Client: The target is a YciI family protein from Micrococcaceae: MWRNLSFSWPPTQAATFPEQKLQSMQPSPPRIQYAIYCLDGPNRQELRARNLKSHKCHIEHWAPHIIMSGPLLAADGKSREGQLYVIEVESADEARRFVHDDPFTIAKIFTQISIQRFSPRIHMGRRTKDAQLIV

The starting design is a 79-residue minibinder: MKKAKDMTKEELIDKIEDFLAYFVNVYLKRGSKDIYKVKKKSVKINIEIANMNREELIKKYEEIKADYEKLKKEVEENQ

Where do they meet?

Consultant: The binder's first two helices lie against a helical stretch of the target bearing Arg50, Lys53 and Cys57. The second also reaches the target's Pro103 and Ile106, and all three touch the target loop around Trp9. The structures and effects described here are unverified predictions from a structural model, not measurements.

Client: What does leucine in place of Ile45 do?

Consultant: Predicted binding is about the same. Either side chain rests against the target's Trp9 from the second helix, suggesting that both hydrophobic shapes suit this ring. Ile45 stays.

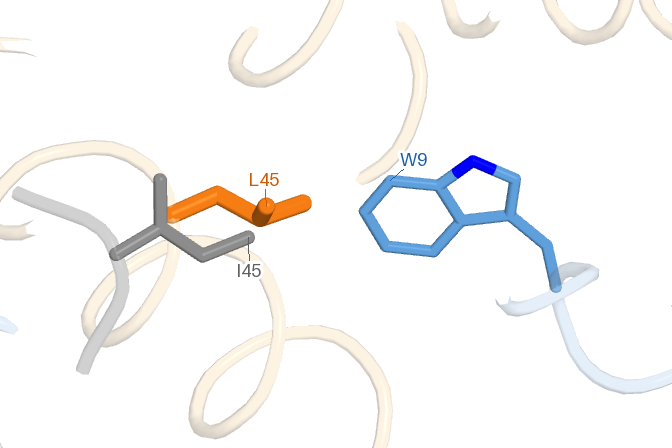
Leucine in place of Ile45 beside target Trp9, with the old side chain gray, the new one orange and target residues blue. Here and below, any dashes link polar atoms that lie close in one sampled model; the text goes by what most predictions agree on, which may be fewer bonds.

Client: And glutamine in place of Glu17?

Consultant: That is a predicted loss. On the first helix, glutamate touches the target's Arg50 and Lys53 and forms a salt bridge with Arg50. Neutral glutamine hydrogen-bonds to the Arg50 backbone instead, probably too little to make up for the lost charge pair.

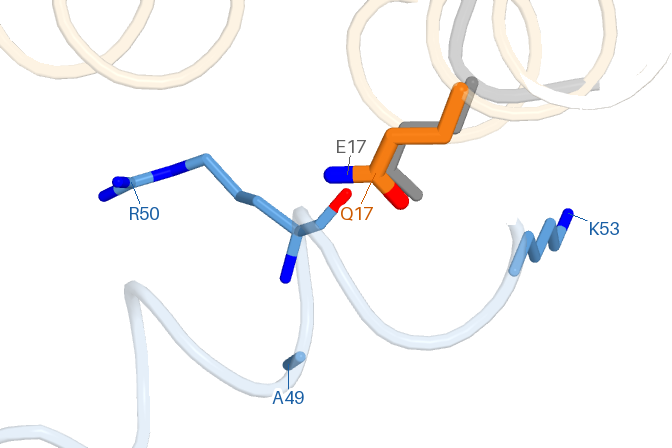
Glutamine in place of Glu17, with target Ala49, Arg50 and Lys53.

Client: What about glutamine in place of Lys39?

Consultant: The modelled interaction gets stronger, and this variant becomes the current lead. Lysine, on the second helix, hydrogen-bonds to the target's His58 and Asp101 backbone. Glutamine trades those bonds for contact with target Pro103, while the binder's Ser42 gains a hydrogen bond to target Ser54. The shorter side chain may let the helix settle better.

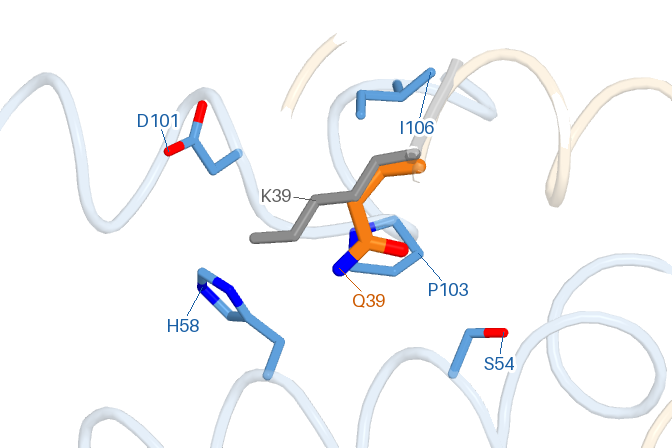
Glutamine in place of Lys39, with target His58, Asp101 and Pro103.

Client: Proline in place of Ile47?

Consultant: The predicted loss is large. Isoleucine touches the target's Leu47, whereas the proline variant cannot be placed reliably. Proline lacks a backbone amide hydrogen and probably disrupts the second helix.

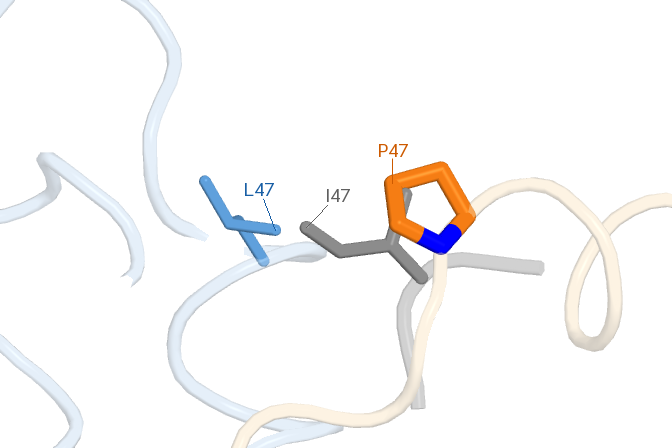
Proline in place of Ile47, laid onto the earlier design's pose, near target Leu47.

Client: Glutamine in place of Glu17, with phenylalanine in place of Lys65?

Consultant: This scores below the current lead. Glutamine again exchanges the salt bridge to target Arg50 for a backbone hydrogen bond. Neither residue at 65, on the third helix, has lasting target contact, so the lost charge pair is the likelier cause.

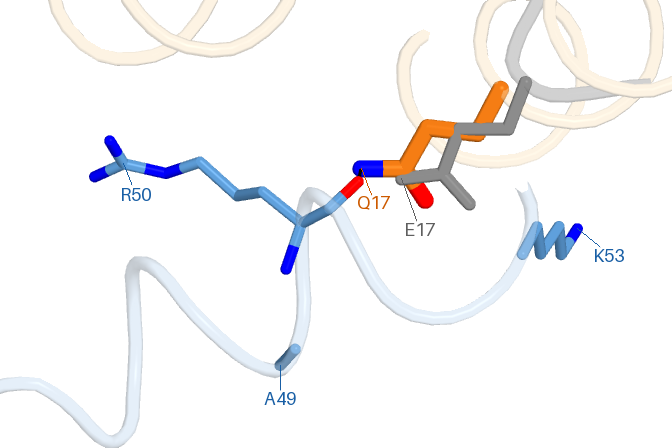
Glutamine in place of Glu17, beside target Arg50 and Lys53.

Client: Phenylalanine in place of Tyr27, with leucine in place of Ile35?

Consultant: Predicted binding is much weaker, and the binder's position becomes uncertain. Tyr27, on the first helix, lies against the target's Pro10 and Thr12 and hydrogen-bonds to the Pro10 backbone; Ile35 only grazes target Asp101. Losing the tyrosine hydroxyl may matter, but the replacements are not separated.

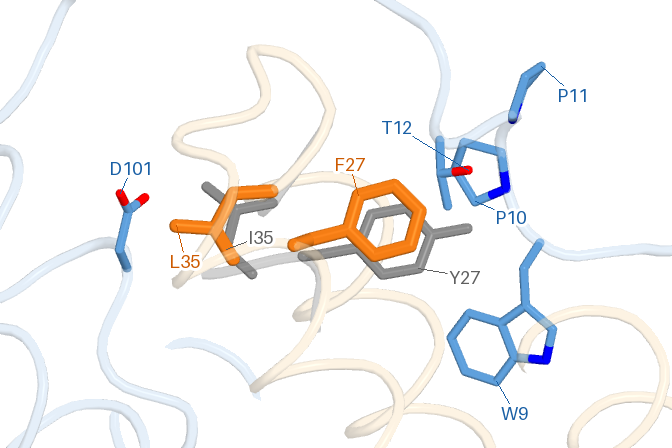
Phenylalanine in place of Tyr27 and leucine in place of Ile35, with target Pro10, Thr12 and Asp101.

Client: Tryptophan in place of Asp14, with isoleucine in place of Gln39?

Consultant: The predicted effect is strongly negative, with no dependable arrangement of the complex. Tryptophan cannot keep the first helix's salt bridge from Asp14 to target Lys53, and isoleucine changes the shape facing target Pro103. Either could be responsible.

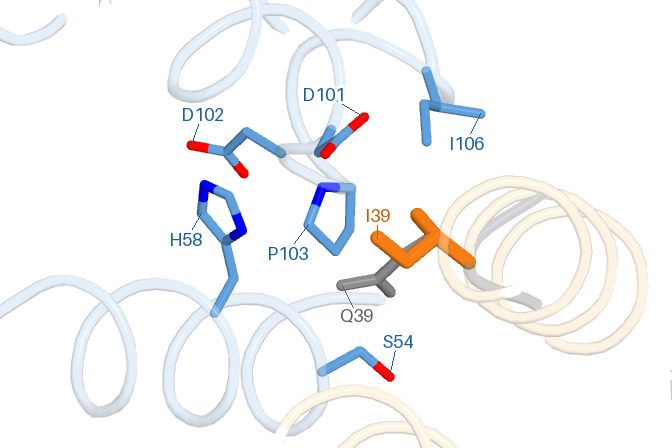
Isoleucine in place of Gln39, laid onto the earlier design's pose, near target His58, Pro103 and Ile106.

Client: Valine in place of Asp18?

Consultant: This scores far below the current lead and has no trustworthy placement. Asp18, one helical turn beyond Asp14, also forms a salt bridge with target Lys53. Valine offers no charge, so that pairing appears important.

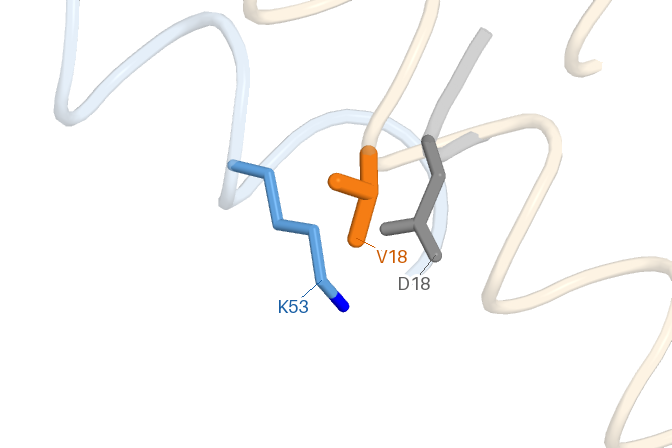
Valine in place of Asp18, with target Lys53.

Client: Valine in place of Gln39?

Consultant: Predicted binding is much weaker. Glutamine meets target Pro103, but with valine the model finds no convincing fit. Valine and isoleucine both branch next to the backbone, which may suit this helical position poorly.

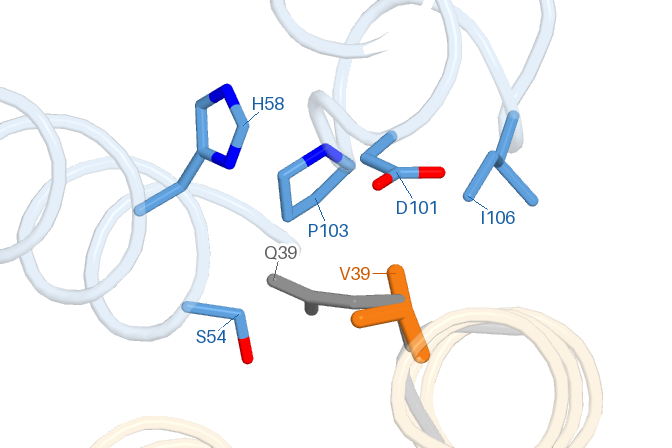
Valine in place of Gln39, with target His58, Pro103 and Ile106.

Client: Glutamine in place of Glu17, with aspartate in place of Ile47?

Consultant: The pair gives a predicted gain and becomes the current lead. Gln17 hydrogen-bonds to the target's Arg50 backbone, while Asp47 gives up isoleucine's contact with target Leu47 and takes over the salt bridge to Arg50. This suggests that Arg50 needs an acidic partner, which the second helix can supply. Aspartate does not appear alone, so the gain belongs to the pair.

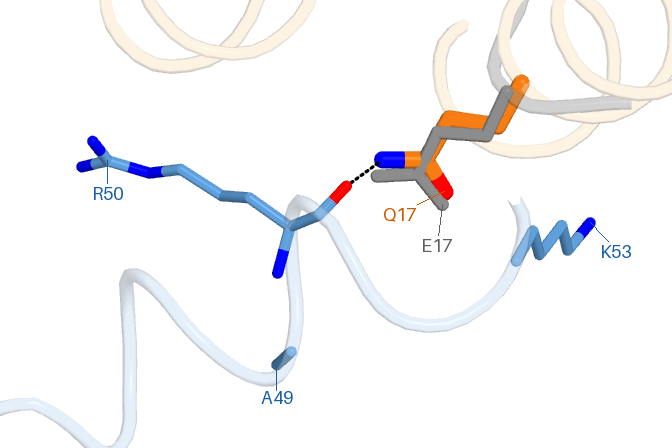
Glutamine in place of Glu17, near target Ala49, Arg50 and Lys53.

Client: Glutamate in place of Lys33?

Consultant: The predicted effect is neutral. This loop lysine just brushes target Gln13, and glutamate makes no persistent contact, so charge here seems to matter little. Lys33 stays.

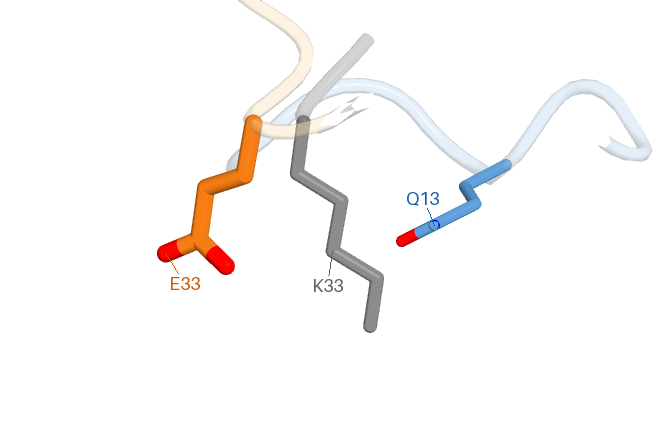
Glutamate in place of Lys33, with target Gln13.

Client: Phenylalanine in place of both Tyr61 and Lys65?

Consultant: The modelled interaction is essentially unchanged. Neither third-helix position engages the target before or after, and the current lead stands.

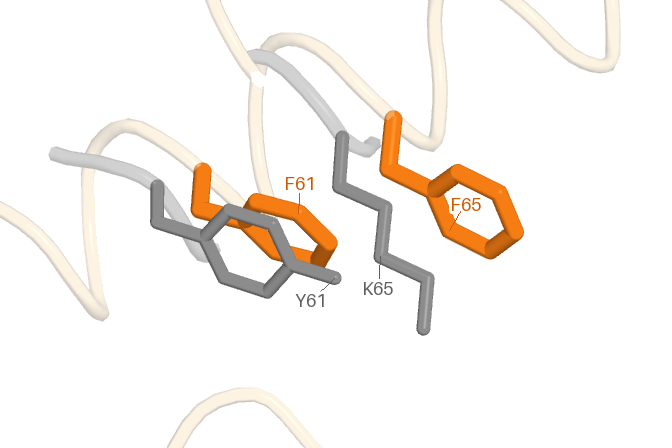
Phenylalanine in place of Tyr61 and Lys65, with no target residue close enough to draw.

Client: Alanine in place of Leu28, with tyrosine in place of Asn46?

Consultant: That brings a large predicted loss and an unresolved placement. Leu28, on the first helix, covers the target's Cys57 and His61; Asn46, on the second, hydrogen-bonds to the backbone of target Arg50. Alanine may leave a gap, or tyrosine may crowd the site.

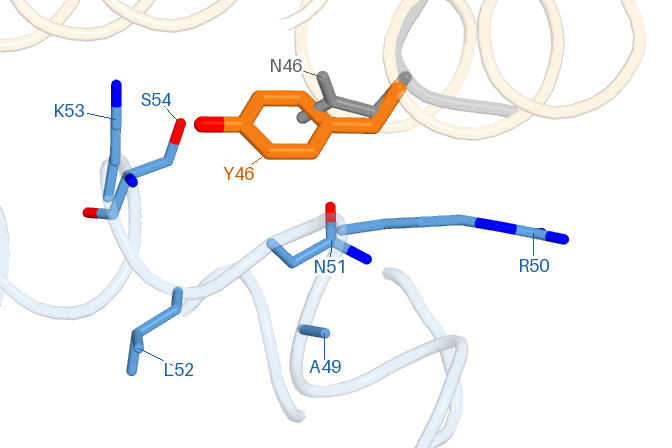
Tyrosine in place of Asn46, laid onto the earlier design's pose, near target Arg50, Asn51 and Ser54.

Client: Glutamine in place of Arg30, with alanine in place of Gln39?

Consultant: Predicted binding is weaker. Arg30, on the first helix, skims target Ala14, while glutamine rests against target Thr12. Ala39 only just reaches target Pro103, and the binder's Val24 loses contact with target Cys57. Alanine may be too short, though its effect is not isolated.

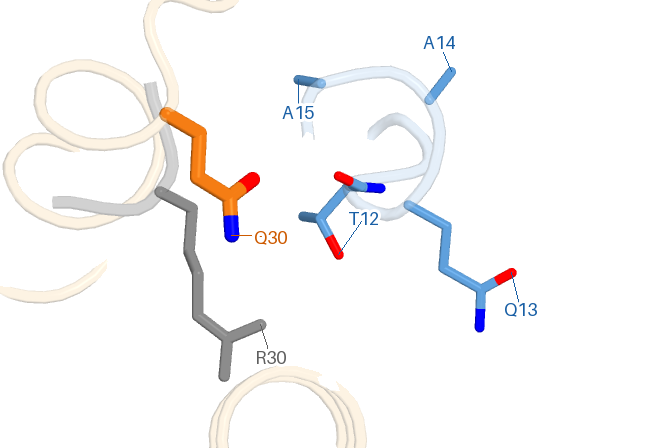
Glutamine in place of Arg30, with target Thr12 through Ala15.

Client: Isoleucine in place of Leu28, with glutamate in place of Gly31?

Consultant: The modelled interaction gets much weaker. Isoleucine still touches the target's Cys57 and His61, and loop position 31 has no regular target contact either way. The contacts do not explain this result.

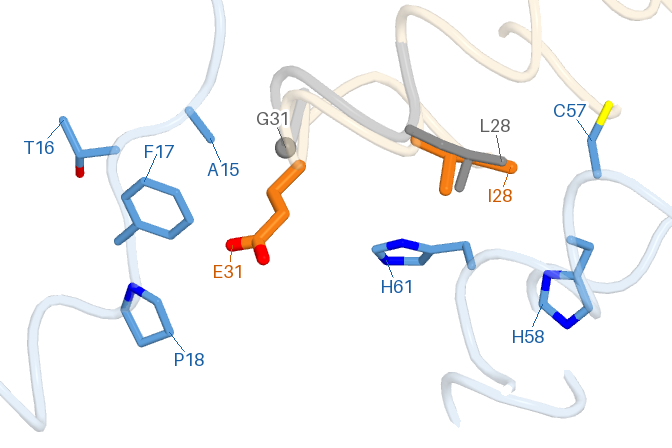
Isoleucine in place of Leu28 and glutamate in place of Gly31, with target Cys57, His58 and His61.

Client: Histidine in place of both Arg30 and Asn46?

Consultant: The predicted effect is strongly negative. Position 30 shifts its faint contact from target Ala14 to Thr16. His46 keeps the hydrogen bond to the target's Arg50 backbone and also touches target Asn51. A ring at 46 may fit poorly, as tyrosine hints, but the contacts show no clear cause.

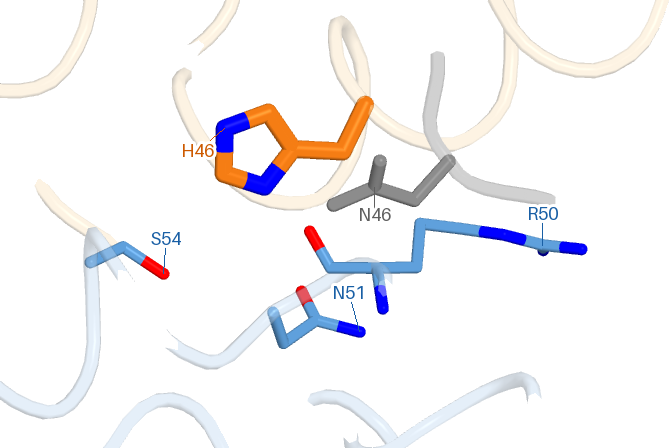
Histidine in place of Asn46, with target Arg50, Asn51 and Ser54.

Client: Which design is best overall?

Consultant: The one carrying Gln17, Gln39 and Asp47, which scores far above the start and has a confidently modelled interface: MKKAKDMTKEELIDKIQDFLAYFVNVYLKRGSKDIYKVQKKSVKINDEIANMNREELIKKYEEIKADYEKLKKEVEENQ

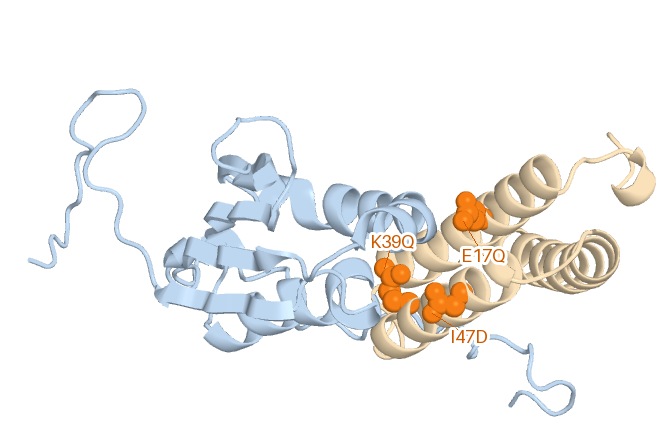
The final complex, with the target pale blue, the binder pale orange and side chains differing from the start as orange spheres.

Client: So what does this target want from a binder?

Consultant: The predictions favor acidic partners for its basic residues: Asp14 and Asp18 for target Lys53, and Asp47 for target Arg50, whose backbone takes hydrogen bonds from Gln17 and Asn46. They favor glutamine at 39, against target Pro103.

The best model also surrounds target Trp9 with the hydrophobic Leu20, Phe23, Val38 and Ile45, sets Tyr27 against target Pro10, and covers target Cys57 with Val24 and Leu28. Of these, only position 45 changes alone, and it tolerates leucine.

The predictions argue against leaving target Arg50 without a salt bridge, and against valine at 18 or 39 and proline at 47. With less certainty, since they come from paired replacements, they also disfavor rings at 46, shrinking or reshaping Leu28, and removing the Tyr27 hydroxyl.